A phenylalanine at the end of a helix, among mostly polar and charged neighbours, marks the site of interest on a DUF3240 domain-containing protein from Pseudomonadota. The binder is a nanobody of 119 residues, followed here through a ranked series of variants.

The target: MDKSTFDKCSFSLVCATDIEEKLLDTLLLNFGDEVFFSLPTFSHGTAGGLLNPLEQVLGRSRSVYVQILLTKAESESLQQLLHADFAGTGIRYWVSPISLEGELA

The starting nanobody: EVQLVESGGGVVQPGGSLRLSCAASGFTVSTSAMYWYRQAAGIERELIASILKAGTLVYVDSVKGRFTISRDNSENTMYLQMNSLRAEDTGLYYCATNGRRGGSSDLVWGQGTLVTVSS

Structure prediction before any mutation:
Amino acid sequence: MDKSTFDKCSFSLVCATDIEEKLLDTLLLNFGDEVFFSLPTFSHGTAGGLLNPLEQVLGRSRSVYVQILLTKAESESLQQLLHADFAGTGIRYWVSPISLEGELA
Amino acid sequence: EVQLVESGGGVVQPGGSLRLSCAASGFTVSTSAMYWYRQAAGIERELIASILKAGTLVYVDSVKGRFTISRDNSENTMYLQMNSLRAEDTGLYYCATNGRRGGSSDLVWGQGTLVTVSS
Repeated sequence: MDKSTFDKCSFSLVCATDIEEKLLDTLLLNFGDEVFFSLPTFSHGTAGGLLNPLEQVLGRSRSVYVQILLTKAESESLQQLLHADFAGTGIRYWVSPISLEGELA
Repeated sequence: EVQLVESGGGVVQPGGSLRLSCAASGFTVSTSAMYWYRQAAGIERELIASILKAGTLVYVDSVKGRFTISRDNSENTMYLQMNSLRAEDTGLYYCATNGRRGGSSDLVWGQGTLVTVSS
């Protein structure tokens, strides 16, 4: 059974606030005509090492959630770019297939 | 119509070099993300190198330091310089670019060029 010919996916990332600007600048530079956005949020249940002392007591940290719609090839390129340029930053990401995207011009 | 034609494959000894070409028509390579994939027998195609719209170069670990992607805007052609070739690099090499947005958003592929690394 063929999959849909549509190959767009949703690329989701959660990053620390101190690397948000670098991450968003990288996305804009390399994927600037794709839909993406960032949302301030909190990460919960994070193991130690990503939390300051107050955050360790509360079990949460300030984070930024970023979502960008990408083709499969763009998603694969972004994965490699993250591993090359953002190693050790603690970014978590996941990729979800989407069945459709559109724009009301 | 977007078309891609790969060339430059061949048989080479381990440690040797090849330069692959991807001639493009129907779009401008200088403003488009373009990709190199390879496919070993019995395995799905794998992305090995990208040149992104802004010219950022991205490589998988297995080729980093050995392969270099570039483009020549006057020839509307992307290249893959492959040095220090290993037997594991044997496979069919494809170039690709993104198709149109919306609806059906598949990669546009070339026909592929065969690289064989054998002693």

Every structure and every verdict on binding below is computed, not measured. Residues are numbered sequentially along each chain, not by an antibody scheme.

Introducing glutamine in place of Val58, in the nanobody's CDR2 loop, is predicted to lower binding relative to the starting design. Valine rests against the target's Gln80 and Leu81, whereas the variant cannot be placed with confidence. A longer, polar side chain probably suits this helix surface less well.

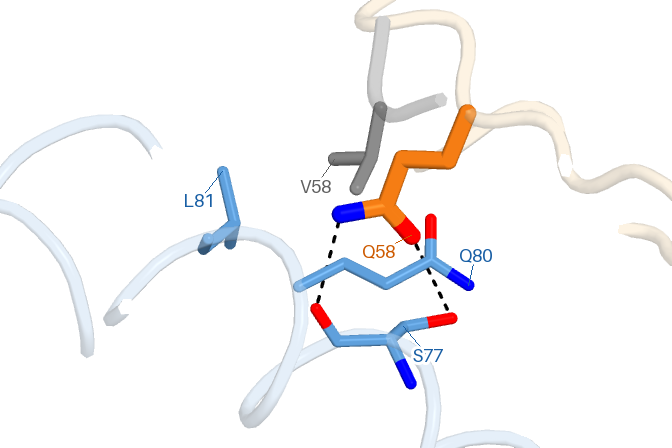
Glutamine in place of Val58 near target Ser77, Gln80 and Leu81, with the old side chain gray, the new one orange and target residues blue. These views use one predicted model apiece and draw its polar contacts as dashes; the text goes by what most predictions agree on, which may be fewer bonds.

For the design with leucine in place of Ser104, in CDR3, the computed result is a loss in binding. Serine only grazes the target's Phe6, and the variant has no reliable pose, so the contacts leave the loss unexplained.

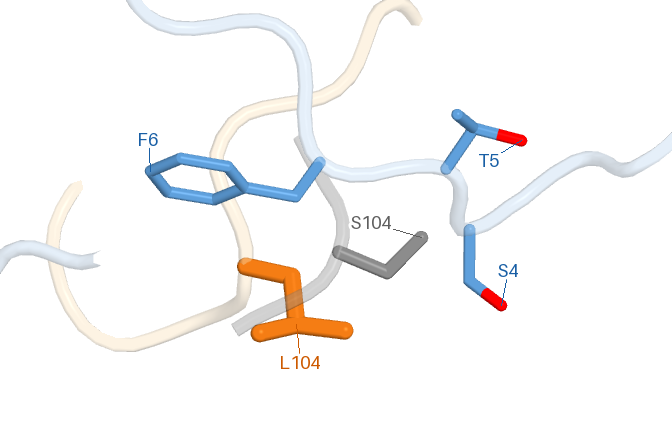
Leucine in place of Ser104, with target Ser4, Thr5 and Phe6.

With lysine in place of Arg101, in CDR3, the modelled interaction is essentially unaffected. Neither positive side chain keeps a steady hold on the target, and the binder's Asp106 loses its contact with target Thr5 at no evident cost. Arginine stays.

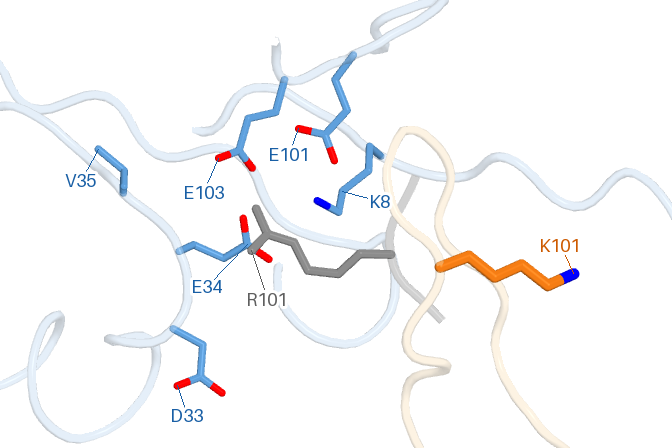
Lysine in place of Arg101, with target Asp33, Glu34, Glu101 and Glu103.

Introducing tyrosine in place of Asn98, also in CDR3, is expected to leave binding intact. Asparagine hydrogen-bonds to the target's Glu74. Tyrosine instead bonds to target Asp7, Thr71 and the backbone of Ala73, and lies against Thr71 and Ala73. The extra contacts bring no clear advantage, so the edit is not kept.

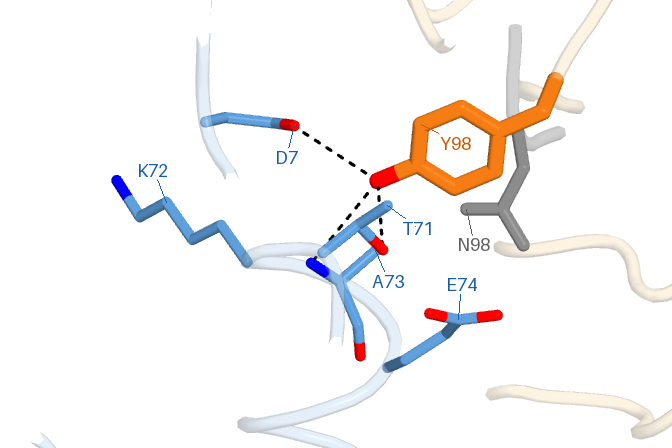
Tyrosine in place of Asn98, with target Asp7, Thr71, Ala73 and Glu74.

For leucine in place of Tyr35, in CDR1, the prediction is weaker binding than in the starting design. Tyrosine sits against the target's Ala73, while the leucine variant finds no convincing pose. A broad ring may cover alanine's small methyl group better than a branched chain can.

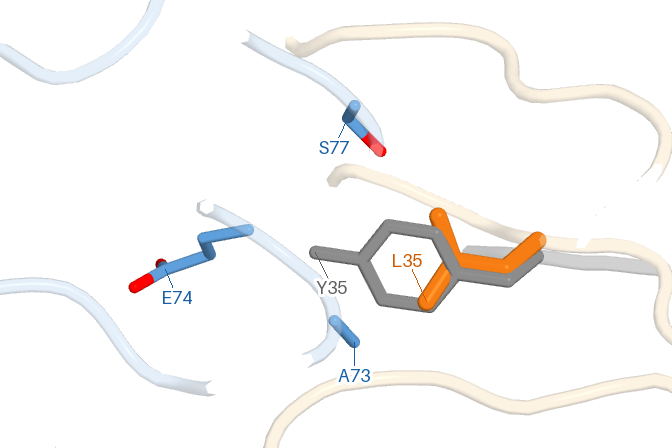
Leucine in place of Tyr35, with target Ala73, Glu74 and Ser77.

With phenylalanine in place of Asp106, in CDR3, the predicted interaction benefits. Aspartate leans on the target's Thr5, while phenylalanine merely brushes target Asp7 and Thr71. Nearby, hydrogen bonds appear from binder Ser104 to target Glu101 and from binder Ser105 to target Glu34. The gain may come from the loop resettling, or from removing a negative charge near an acidic surface. This becomes the best design so far.

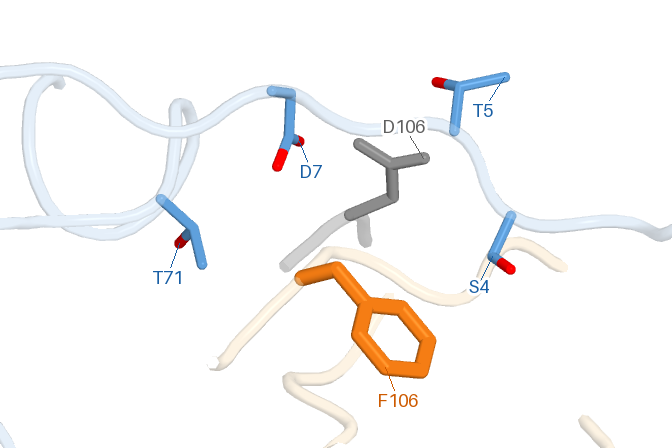
Phenylalanine in place of Asp106, with the old binder laid onto the new pose beside target Ser4, Thr5, Asp7 and Thr71.

Introducing leucine in place of Lys53, in CDR2, is predicted to raise binding greatly. Lysine touches the target's Asp33 and forms a salt bridge with it. Leucine gives up the bridge but nestles against target Asn30, Phe31 and Asp33. The binder's Leu52 now reaches Phe31 too, and its Arg100 forms a salt bridge with Asp33, though the bond from binder Ser104 to target Glu101 goes.

Exposed salt bridges often contribute little because water competes for both charges. Here the design seems to gain nonpolar burial while another residue takes over the charge pairing. Leu53 is carried forward with Phe106.

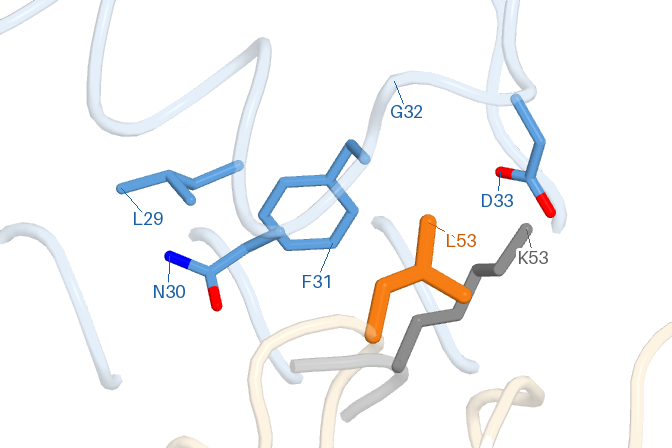
Leucine in place of Lys53, with target Leu29 through Asp33.

For histidine in place of Leu52, in CDR2, the computed result is a large loss in binding relative to the best design so far. Leucine fits against the target's Asn30 and Phe31, and the variant yields no trustworthy pose. A flat, polar ring is probably a poor substitute for leucine's shape and greasiness.

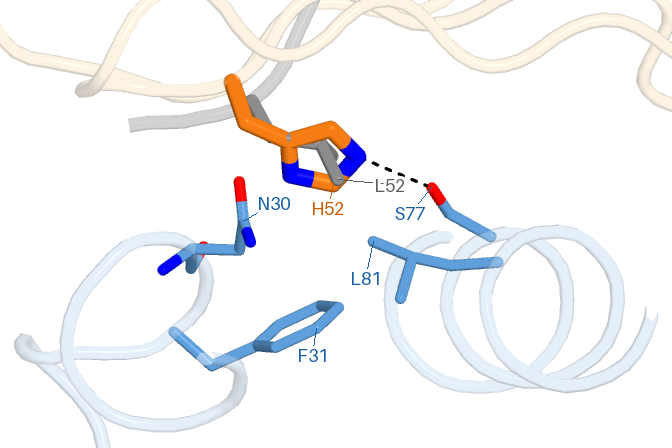
Histidine in place of Leu52, with target Asn30, Phe31, Ser77 and Leu81.

With isoleucine in place of Ala54, in CDR2, the modelled interaction hardly changes. Both residues touch the target's Leu29, and the added bulk finds no new partner. Alanine stays.

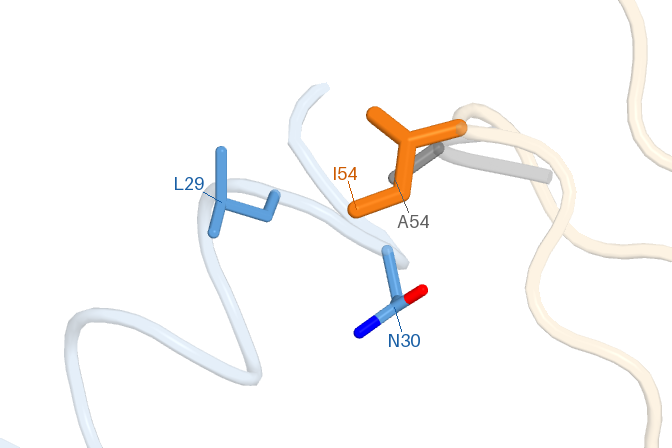
Isoleucine in place of Ala54, with target Leu29 and Asn30.

Introducing arginine in place of Asn98 is expected to lower binding sharply. In the best design so far, asparagine hydrogen-bonds to the target's Thr71 and Glu74 and rests on the latter. The arginine variant cannot be positioned reliably. Its charge complements glutamate, but a long, charged side chain may be hard to accommodate here.

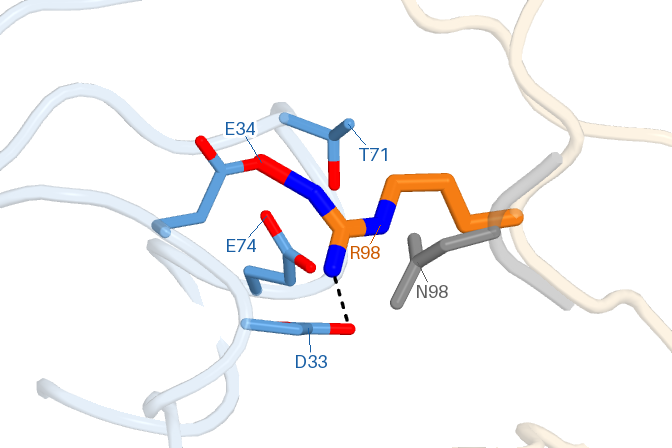
Arginine in place of Asn98, with target Asp33, Glu34, Thr71 and Glu74.

For leucine in place of Ser104, now on a binder carrying Leu53 and Phe106, the prediction is a gain in binding. Serine scarcely reaches the target's Glu101, whereas leucine lies along target Glu101, Gly102 and Glu103. The binder's Leu53 also picks up target Gly32. Even an acidic loop offers nonpolar surface, in its glycine and the carbon stems of its glutamates.

The same edit does harm in the starting design, where this serine is near target Phe6, so the intervening edits have plausibly changed what it faces. Leu104 joins the best design so far.

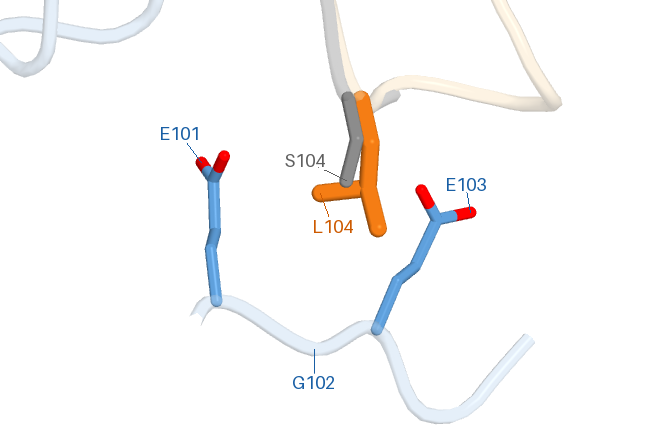
Leucine in place of Ser104, with target Glu101, Gly102 and Glu103.

With valine in place of Leu53, the predicted interaction suffers. Leucine spans the target's Asn30 through Asp33, but valine only skims Asn30 and Asp33. One carbon smaller, it apparently lacks the reach.

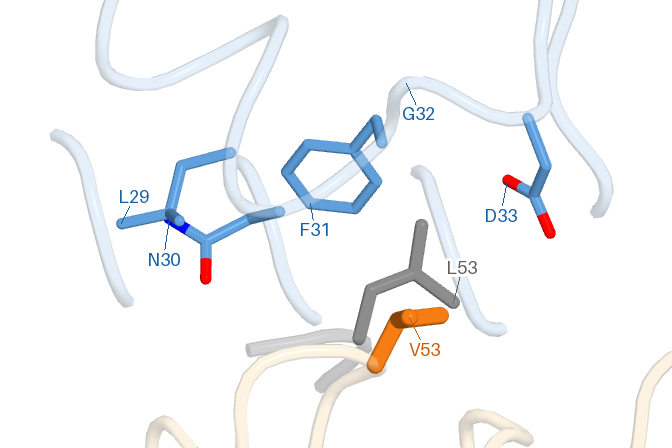
Valine in place of Leu53, with target Leu29 through Asp33.

Introducing isoleucine in place of Tyr35 is predicted to weaken binding severely. Both side chains contact the target's Ala73. Elsewhere, binder Leu107 leaves target Thr71 and makes a backbone hydrogen bond with target Thr5, while binder Phe106 meets target Ser4. These shifts do not readily explain so large a loss, but the poor showing of both leucine and isoleucine suggests that tyrosine's ring or hydroxyl matters.

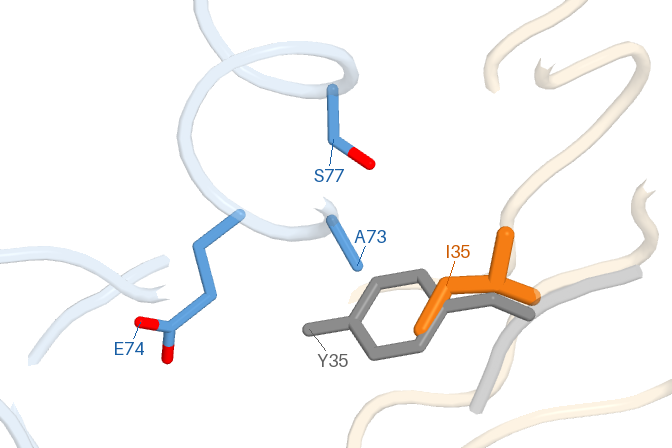
Isoleucine in place of Tyr35, with target Ala73, Glu74 and Ser77.

For histidine in place of Leu104, the computed result is a loss in binding. Of leucine's target partners, histidine keeps Glu101 but drops Gly102 and Glu103, and the backbone of binder Gly103 loses its hydrogen bond to target Glu103. The polar ring seems to follow this loop less closely than an aliphatic chain does.

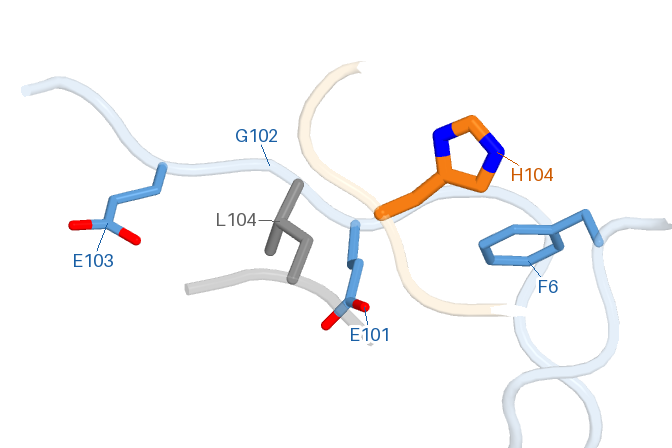
Histidine in place of Leu104, with target Phe6 and Glu101 through Glu103.

With serine in place of Ala54, the modelled interaction is about the same. Serine keeps the contact with the target's Leu29 and adds a hydrogen bond to target Asn30, which perhaps only replaces one made with water. The edit is not kept.

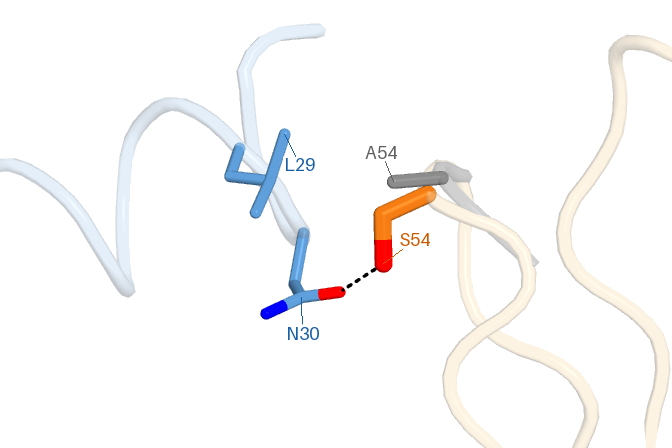
Serine in place of Ala54, with target Leu29 and Asn30.

Introducing isoleucine in place of Leu104 is expected to preserve binding. It covers the same target stretch, Glu101 to Glu103, which suggests that either branching pattern fits. Binder Phe106 also meets target Ser4, and binder Leu107 and Trp109 form backbone hydrogen bonds with target Thr5 and Lys3 respectively, without clear benefit. Leucine stays.

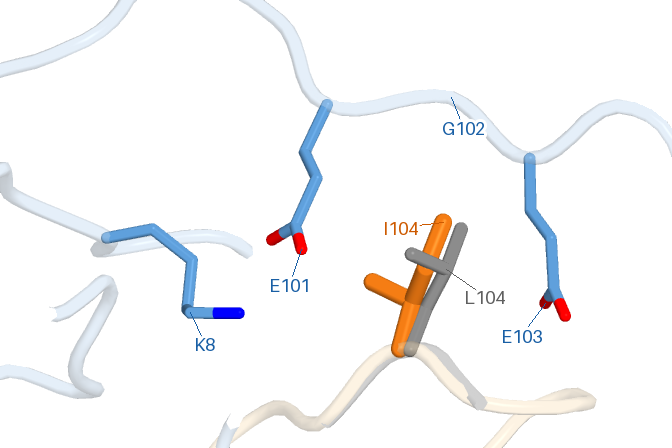
Isoleucine in place of Leu104, with target Lys8 and Glu101 through Glu103.

For isoleucine in place of Leu53, predicted binding is on a par with the best design so far. Isoleucine covers the target's Asn30 through Asp33 just as leucine does. Since it branches near the backbone like valine, size is a likelier cause of valine's deficit than branching. Leucine is retained.

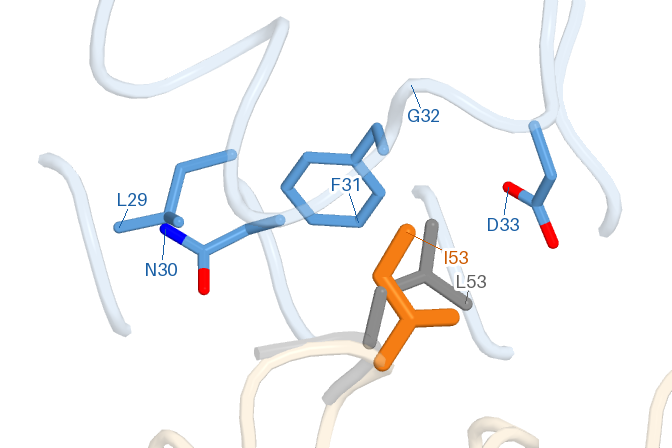
Isoleucine in place of Leu53, with target Leu29 through Asp33.

With valine in place of Leu52, the computed interaction suffers. Valine still touches the target's Asn30 and Phe31, and binder Leu53 even gains a backbone hydrogen bond with Asn30. The contacts alone do not account for the loss, though the shorter chain may fill the space less snugly.

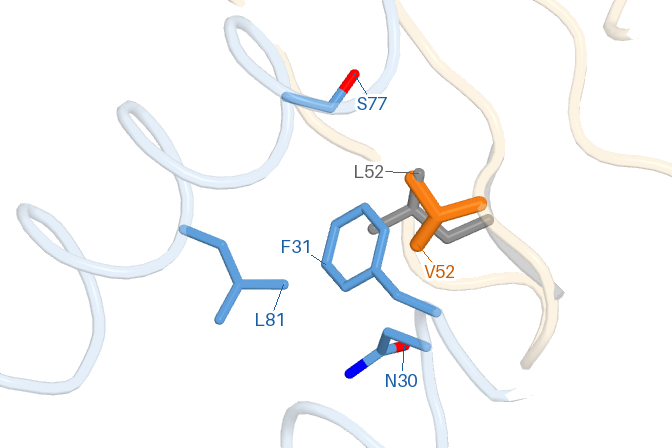
Valine in place of Leu52, with target Asn30, Phe31, Ser77 and Leu81.

The best design overall carries phenylalanine in place of Asp106, leucine in place of Lys53 and leucine in place of Ser104. It has a confidently modelled interface and is predicted to bind far better than the start.

Its sequence: EVQLVESGGGVVQPGGSLRLSCAASGFTVSTSAMYWYRQAAGIERELIASILLAGTLVYVDSVKGRFTISRDNSENTMYLQMNSLRAEDTGLYYCATNGRRGGLSFLVWGQGTLVTVSS

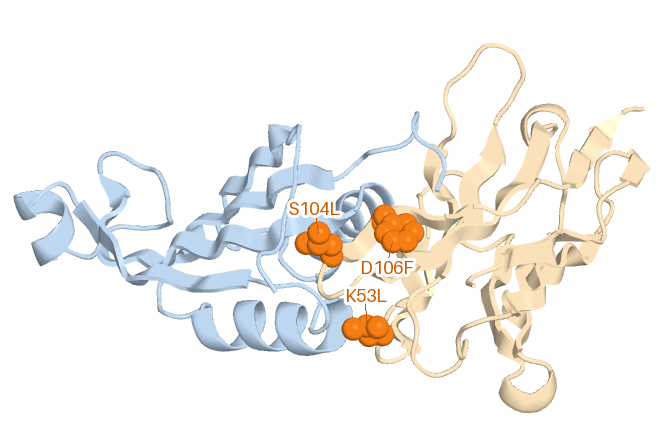
The whole final complex, with the target pale blue, the binder pale orange and the side chains that differ from the start as orange spheres.

Against this target, the predictions favor aliphatic side chains with enough reach on two patches. Around target Phe31, that means leucine at binder position 52 and leucine or isoleucine at 53. Along target Glu101 to Glu103, it means leucine or isoleucine at binder position 104, at least once Leu53 and Phe106 are present. Phenylalanine is preferred to aspartate at 106, although it makes little direct contact.

On the target helix bearing Ala73 and Gln80, the predictions favor keeping the binder's Tyr35 and Val58. Binder position 98 accepts the neutral hydrogen bonders asparagine and tyrosine, while binder Arg100 supplies the salt bridges to target Asp33 and Glu34. Binder positions 54 and 101 tolerate the edits tried.

In the binder, the predictions argue against shortening 52 or 53 to valine, histidine at 52 or 104, glutamine at 58 and a branched aliphatic chain at 35. They also caution against choosing positive charge simply because the site is acidic: lysine at 53 and arginine at 98 both fare far worse than the neutral residues that the best design carries there.